Reshaping a minibinder against a MipA/OmpV family protein

The target was a MipA/OmpV family protein from Acetobacteraceae: MTRPPPSPLRRLALAAALVLSAAGPALGQTEAAPPARAQERLPLLEMGILGGGGYVPDYPGAAQSRLRGIVSPSITYRGELLRADEFGARLRAWRDGGVEFSFSASGSFPVSSRENRAREGMPDLDWMGEIGPTLRITLWRDPAAPRRVMLETPVRAVFSTDLSNMRFRGWVFNPDIAWEQRDLLIPRSRFRIGLGVVLANERFMDYFYGVAPEFARPDRPAYRARGGYLGTRLQFSYRVPVTEHLSLIAGARFENFAGATNADSPLFRRDFNVSVAAGFSWTLYRSTDTVAATADPLE

The starting design was a minibinder of 84 residues: MSSKSSSESGGILVLKFNDEQFIKFMELLMKVVKSGEVIKVSVVIDGDDEWVFISGFTEEVREAIEEFAEEYGVDPKEFLDLFR

Structure prediction before any mutation:
Amino acid sequence: MTRPPPSPLRRLALAAALVLSAAGPALGQTEAAPPARAQERLPLLEMGILGGGGYVPDYPGAAQSRLRGIVSPSITYRGELLRADEFGARLRAWRDGGVEFSFSASGSFPVSSRENRAREGMPDLDWMGEIGPTLRITLWRDPAAPRRVMLETPVRAVFSTDLSNMRFRGWVFNPDIAWEQRDLLIPRSRFRIGLGVVLANERFMDYFYGVAPEFARPDRPAYRARGGYLGTRLQFSYRVPVTEHLSLIAGARFENFAGATNADSPLFRRDFNVSVAAGFSWTLYRSTDTVAATADPLE
Amino acid sequence: MSSKSSSESGGILVLKFNDEQFIKFMELLMKVVKSGEVIKVSVVIDGDDEWVFISGFTEEVREAIEEFAEEYGVDPKEFLDLFR
């Protein structure tokens, strides 16, 4: 069946036009403040619009990927306890000497599987969200520049929803070591590259890789997943201010599944996945209240 | 306590469209949202589907959305009802 126009880009443009209906035109940046200022004040609250798209596997280990996009209002909040931005929210419960204990929450956009060939006839995979504690440890910090090596050890409860029901889907442990740096090549840019492993319990694994007997067929035998190792993940992101109001962001995720506990599942179709995404952030409002910038390079 | 009648809904409506419905829905919003009126719209594209999250609308806009949804066989969901 042939889909009529418009293209995915036109759909994003129409959505962006509606969301931006009250926005003024962006001014081009001609002069930026010198990089490496010792102390910077940042707005407590920023509001605007974010948009972007990416090409993302249907689930970890899937053979198929699909285009996903978003255009949405955005909020950045820089409270001492609560931090929030377009990627999630974090409560900074305790900090001392380069160690932070926090609770965080984030969501993901839906991963529909109705057109995934390996999952034909099975229930769709739903919207997912995660919440849980994490310990964030600065392993090394450059005293002369806004860059560091950080270890993050989130343990998160995972939930899914089809927007009618919400269901607990298990636990994920995703320790990650990352290089974080501001001002890489471009003033006020933000760069992160992290390497980590993904471990999950049986409930989580069974959601993605299990095949109940009622959905079994000769080419997709029944399978009960086990908890353990899912894969190793390398992620990077780079955010660049283009004007005082506009930033561009790009990122990629590379996942290697060699040695995965559930590699024998008929739904585990690839030894690796690549996700790529790009987008923009357009700031429309900045509060007059400000806070001092923290030592966090990615702030 | 049941919701009160007002000119503004407090919830987030979620609608799922195909491409053709999405374009017509966005055209509807451009016509029914009055000058100076502010609504919040988020759009998520997932393959062939468009998910629209909308809030901050007046009762008049809500009625227009519901009429559109009924005409095209789309079932609006209220996001906060997931937690009740």

The site combined a target helix with nearby strands and loops. The binder's second strand paired with the target's backbone at Gly69 and Val71, while its second helix lay against the target's Arg11 and Leu18. Aromatic side chains of the binder covered the target's Trp127 and Leu163. All structures and effects on binding described here were computed, not measured. Each mutant was made from, and compared with, the best design so far, called the incumbent.

With valine in place of Trp51, predicted binding weakened. This tryptophan, on the binder's third strand, had rested against the target's Trp127 and Leu163. The mutant could not be placed reliably, but valine was probably too small to span those two hydrophobic residues.

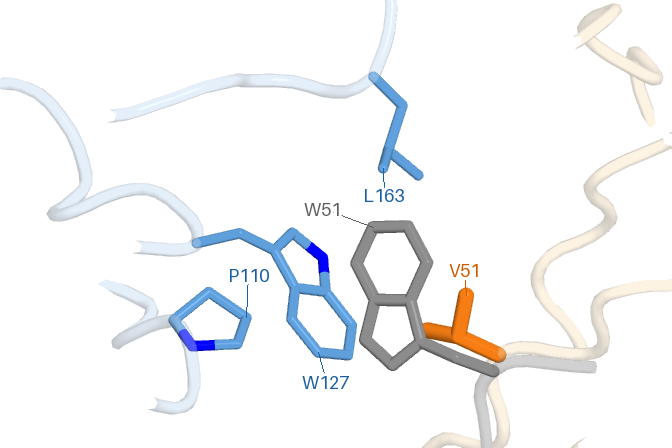
Valine (orange) in place of Trp51 (gray), with the target's Pro110, Trp127 and Leu163 in blue. Throughout, dashed lines are the polar contacts of just the one model drawn; the text counts only contacts that most of the models share.

The mutant with glutamate in place of Val41, valine in place of Ile45 and proline in place of Asp48 had far lower predicted affinity, and no dependable pose. The binder's Val41 had touched the target's Leu18, and Ile45 its Arg11, Leu12 and Gly69, whereas Asp48 had hardly made contact. A charge beside leucine was a plausible cost, although the mutations were not separated.

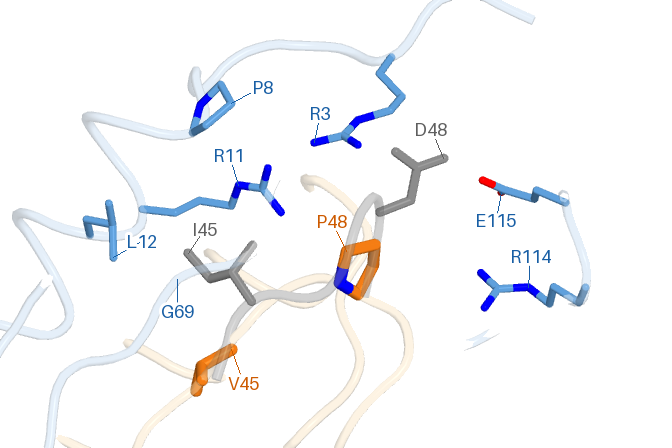
Valine in place of Ile45 and proline in place of Asp48, overlaid on the earlier pose near the target's Arg11, Leu12 and Arg114.

Due to phenylalanine in place of Ile23 and lysine in place of Gly47, the modelled interaction was severely undermined. The binder's Ile23 had met the target's Pro6, and Gly47 had formed a backbone hydrogen bond with its Leu67. No convincing pose remained; perhaps the loop needed glycine's flexibility, or the ring fitted poorly.

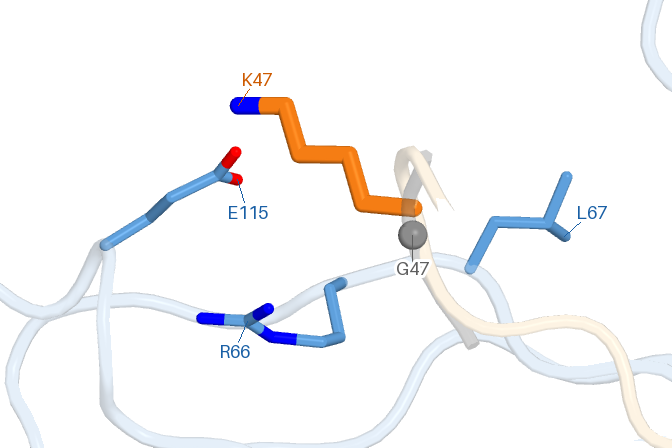
Lysine in place of Gly47, overlaid on the earlier pose beside the target's Arg66, Leu67 and Glu115.

With threonine in place of Phe79, predicted binding held steady, and the incumbent stayed. The smaller residue, in the fourth helix, only grazed the target's Leu163, which also lost contact with the binder's Trp51 and Leu82. That packing appeared dispensable here.

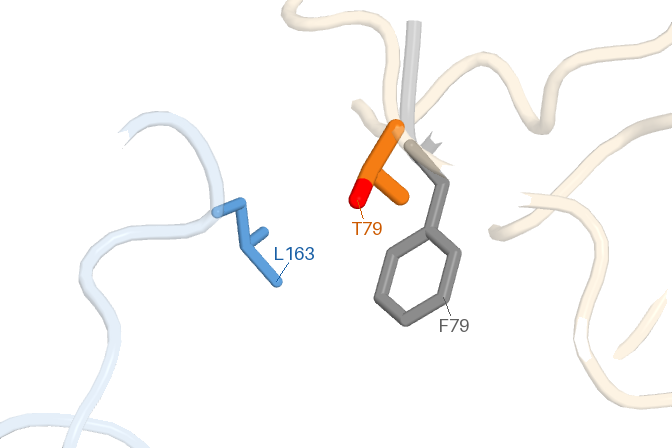
Threonine in place of Phe79, beside the target's Leu163.

The mutant with tyrosine in place of Ile45 had higher predicted affinity and became the incumbent. This second-strand position kept its backbone hydrogen bond to the target's Gly69, while its side chain moved from the target's Arg11 and Leu12 to Leu14 and Leu67. The pose shifted, sacrificing some packing and a salt bridge elsewhere. The larger ring may have compensated by bridging the target's helix and strand.

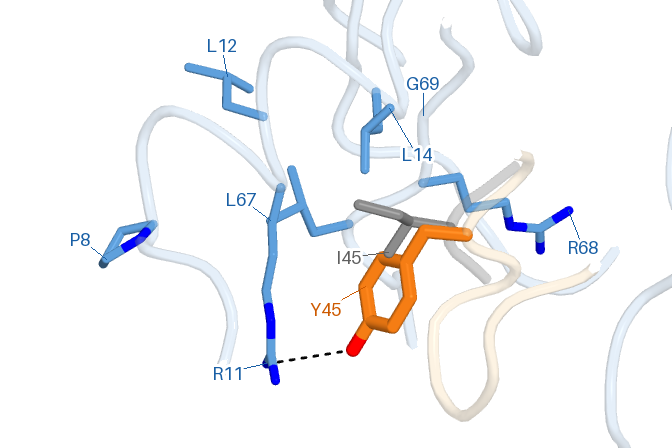
Tyrosine in place of Ile45, among the target's Arg11, Leu12, Leu14, Leu67 and Gly69.

Due to asparagine in place of Ser42 and phenylalanine in place of Tyr45, the computed interaction was badly undermined, leaving no trustworthy pose. The binder's Ser42 had hydrogen-bonded to the target's Ser72. Longer asparagine might have crowded that spot, though losing the tyrosine hydroxyl could also have mattered.

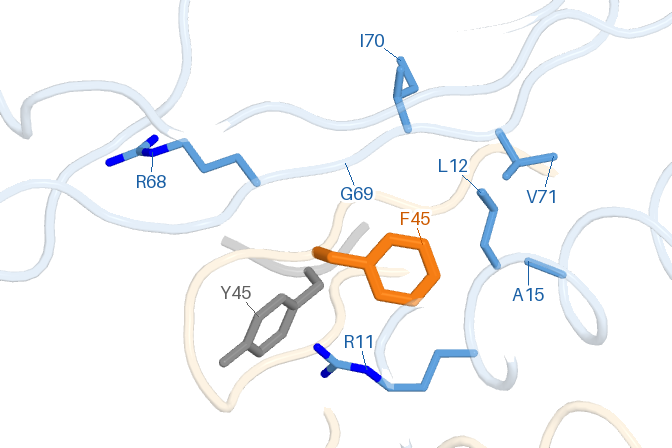
Phenylalanine in place of Tyr45, near the target's Arg11, Leu12 and Gly69.

With valine in place of Ile23 and isoleucine in place of Phe53, predicted binding weakened sharply, and the pose became uncertain. In the incumbent, Ile23 had no stable contact, while Phe53 lay against the target's Trp127. Loss of that aromatic pairing was therefore the likelier cause.

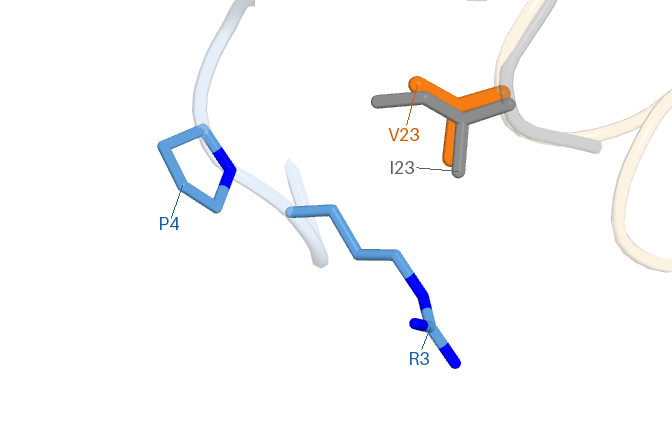
Valine in place of Ile23, overlaid on the earlier pose near the target's Arg3 and Pro4.

The mutant with phenylalanine in place of Met30 and leucine in place of Lys40 had higher predicted affinity, and both mutations were kept. Leucine, on the second strand, settled against the target's Pro73, which lysine had only brushed; position 30 made no lasting contact either way. An attractive and a repulsive pairing with the target's Arg114 both disappeared. The nonpolar match with proline may have helped, but it was not tested alone.

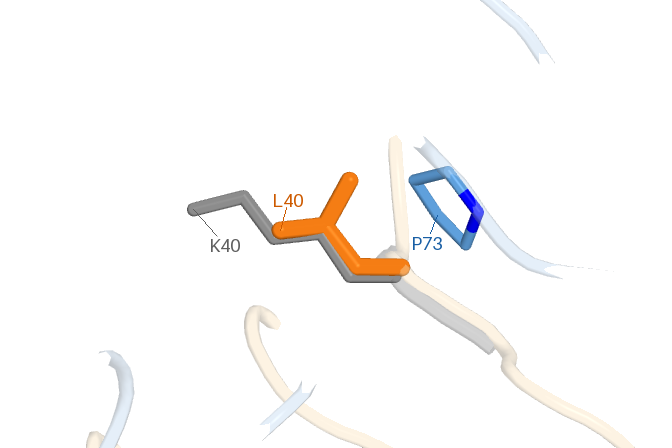
Leucine in place of Lys40 beside the target's Pro73, with the old binder overlaid on the new pose.

Due to isoleucine in place of Val33, valine in place of Asp48 and glutamine in place of Leu82, the modelled interaction was reinforced, and all three were carried forward. Valine gave up a salt bridge to the target's Arg114 but packed against its Glu115, where aspartate had faced a like charge. Glutamine made a backbone hydrogen bond with the target's Ser164 and touched its Asn165, while position 33 had no steady partner. In the shifted pose, the binder's Phe79 and Leu80 also engaged the target's Leu163. Either reduced repulsion or better loop contact could have contributed.

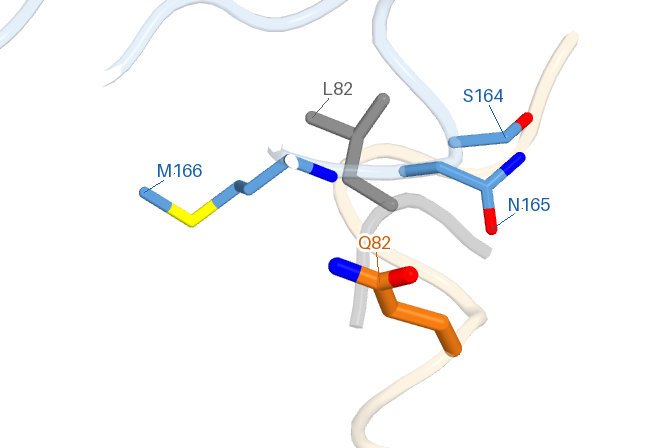
Glutamine in place of Leu82 near the target's Ser164, Asn165 and Met166, with the old binder overlaid on the new pose.

With tryptophan in place of Glu50 and lysine in place of Glu71, predicted binding held steady, and neither was adopted. These positions, in the third strand and third helix, made no stable contact before or after. Gains and losses elsewhere apparently balanced.

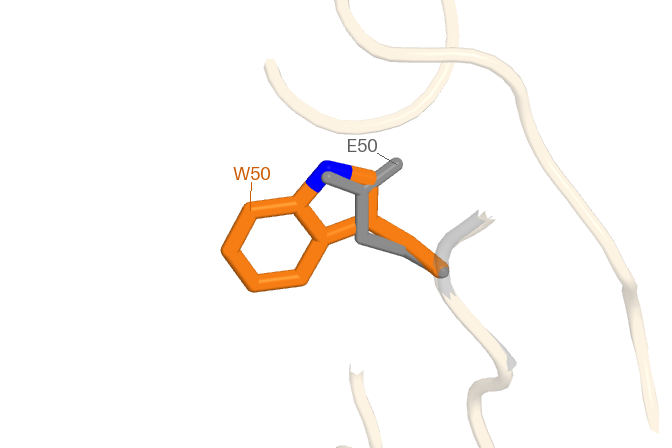
Tryptophan in place of Glu50, with the old binder overlaid on the new pose and no target residue close enough to draw.

The mutant with aspartate in place of Ile23, tryptophan in place of Glu50, aspartate in place of Glu78 and leucine in place of Phe83 had higher predicted affinity and became the incumbent. The pose shifted, and two idle positions engaged: Asp23 formed a salt bridge with the target's Arg11, and Trp50 covered its Pro8, Arg11 and Leu12. The binder's Asp19 and Phe22 also regained that arginine, while positions 78 and 83 loosened their contacts around the target's Leu163 and Met166. Since Trp50 had brought no gain in the previous mutant, any benefit from it probably depended on its companions.

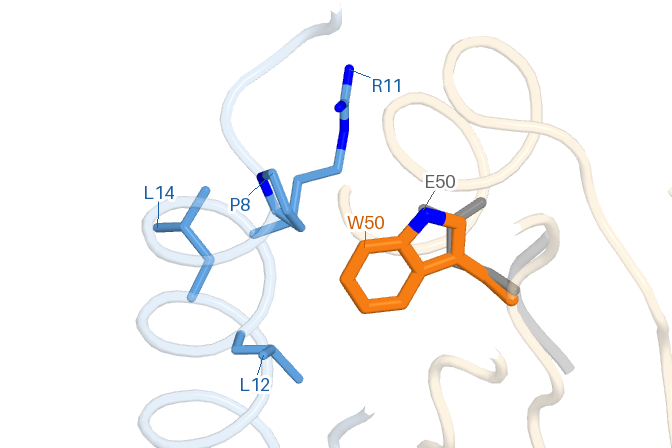
Tryptophan in place of Glu50, with the target's Pro8, Arg11, Leu12 and Leu14.

Due to leucine in place of Phe22, glutamate in place of Val44 and glutamine in place of Gly47, the computed interaction was severely undermined, and no reliable pose emerged. The binder's Phe22 had leaned on the target's Arg11, and Val44 had nestled among its Ile70, Phe109 and Trp127. Burying a carboxylate in that hydrophobic cluster was a likely penalty, though the other mutations may have added to it.

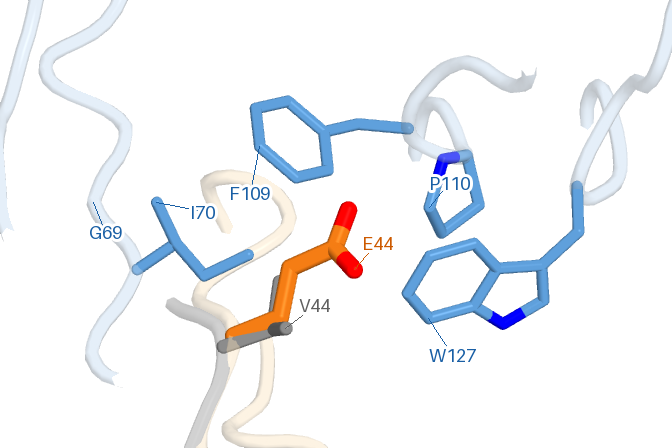
Glutamate in place of Val44, overlaid on the earlier pose among the target's Ile70, Phe109 and Trp127.

With arginine in place of Lys34, threonine in place of Val38 and valine in place of Ile54, predicted binding was about the same, and the incumbent stayed. Only Val38, in a loop, had consistently touched the target, at Ala26, and losing that contact seemed to cost little.

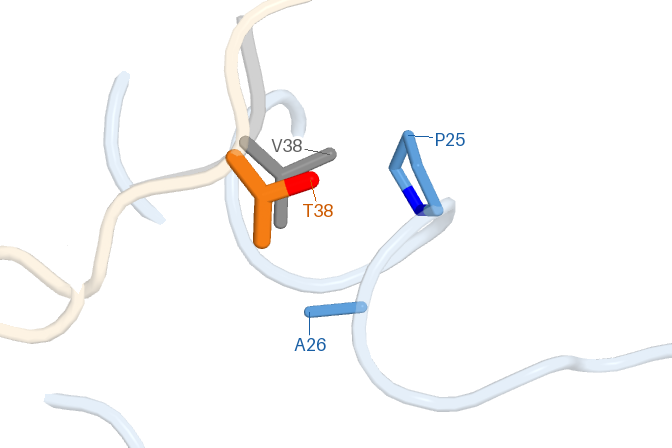
Threonine in place of Val38, near the target's Pro25 and Ala26.

The mutant with glutamine in place of Asp23, methionine in place of Phe30, alanine in place of Tyr45 and leucine in place of Val48 had far lower predicted affinity. Glutamine lost the salt bridge to the target's Arg11. Methionine touched the target's Ser21 instead of Ala17 and Leu18, which phenylalanine had by then reached. Alanine kept the backbone bond to the target's Gly69 but lost its Pro8 and Leu67, and leucine traded packing for a backbone hydrogen bond to its Glu115. Strand pairing apparently could not offset the combined side-chain losses.

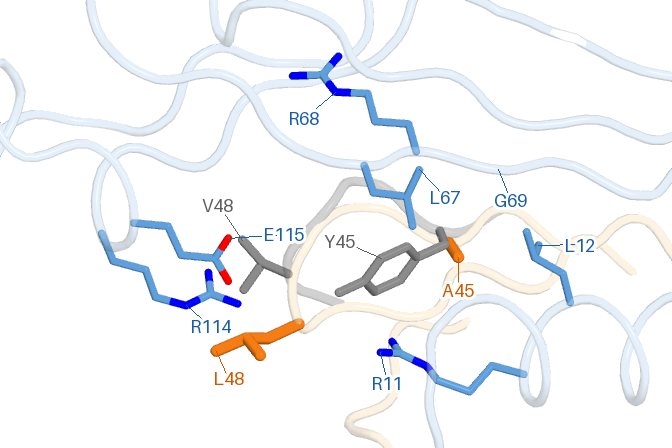
Alanine in place of Tyr45 and leucine in place of Val48, near the target's Leu67, Gly69 and Glu115.

Due to phenylalanine in place of both Asp19 and Leu29, and glutamate in place of both Val43 and Asp46, the modelled interaction was greatly undermined, with no credible pose. Asp19 had paired with the target's Arg11, Leu29 had touched its Leu18, and Asp46 its Arg68 and Pro110. Val43 had sat against the target's Ala15, where a charge was probably unwelcome, but no single cause could be assigned.

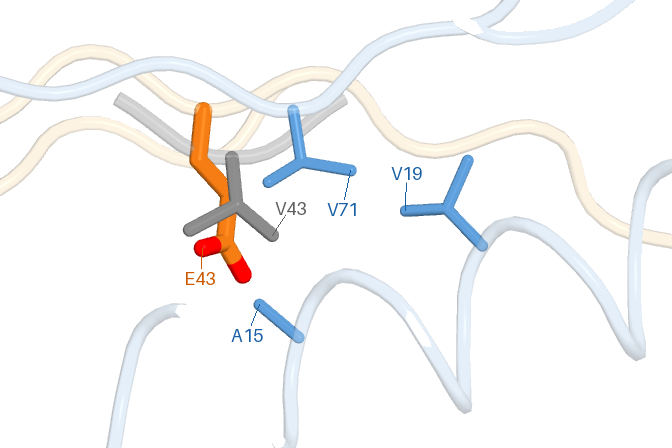
Glutamate in place of Val43, overlaid on the earlier pose near the target's Ala15, Val19 and Val71.

With glutamate in place of Gly47 and glutamine in place of Trp50, predicted binding weakened greatly. Glutamate gained contacts with the target's Arg66 and Leu67, but glutamine reached only its Arg11, losing Pro8 and Leu12. The binder's Tyr45 also left the target's Leu67. Lost hydrophobic cover or a less flexible loop may have outweighed the gains.

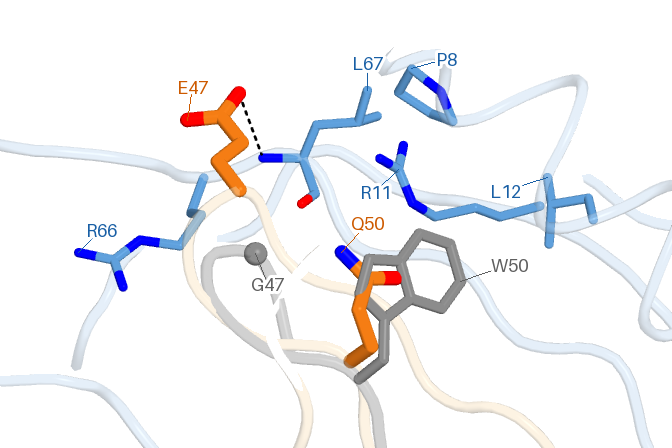
Glutamate in place of Gly47 and glutamine in place of Trp50, with the target's Pro8, Arg11, Leu12, Arg66 and Leu67.

The best design, predicted to bind far better than the start, carried Asp23, Phe30, Ile33, Leu40, Tyr45, Val48, Trp50, Asp78, Gln82 and Leu83: MSSKSSSESGGILVLKFNDEQFDKFMELLFKVIKSGEVILVSVVYDGVDWWVFISGFTEEVREAIEEFAEEYGVDPKDFLDQLR

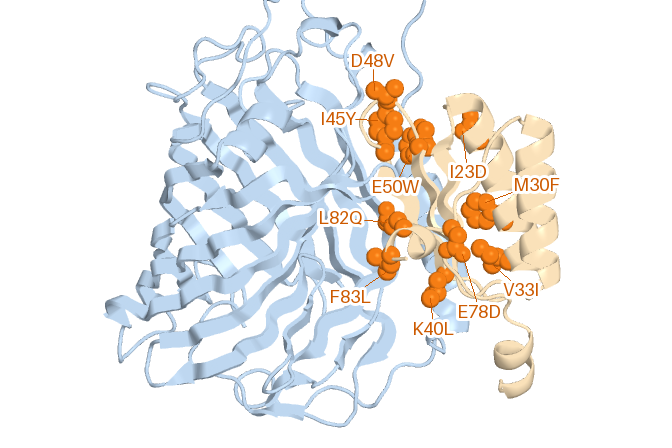
The final complex, with the target pale blue, the binder pale orange and side chains that differ from the start as orange spheres.

The predictions favored a binder strand paired with the target's Gly69 and Val71, bearing nonpolar side chains at binder positions 41, 43 and 44, serine at 42 and tyrosine at 45, the only gain traced to a single mutation. Around the target's Arg11, they favored acids at binder positions 19 and 23 and aromatic rings at 22 and 50. Hydrophobic residues at binder positions 26, 29, 30 and 33 covered the target's Leu18, and large aromatics at 51 and 53 covered its Trp127. Binder positions 38 and 79 tolerated threonine.

The predictions disfavored shrinking the binder's Trp51. On the weaker evidence of combined mutations, they also disfavored charges at binder positions 41, 43 and 44, replacing Gly47, and removing the rings at 45, 50 or 53.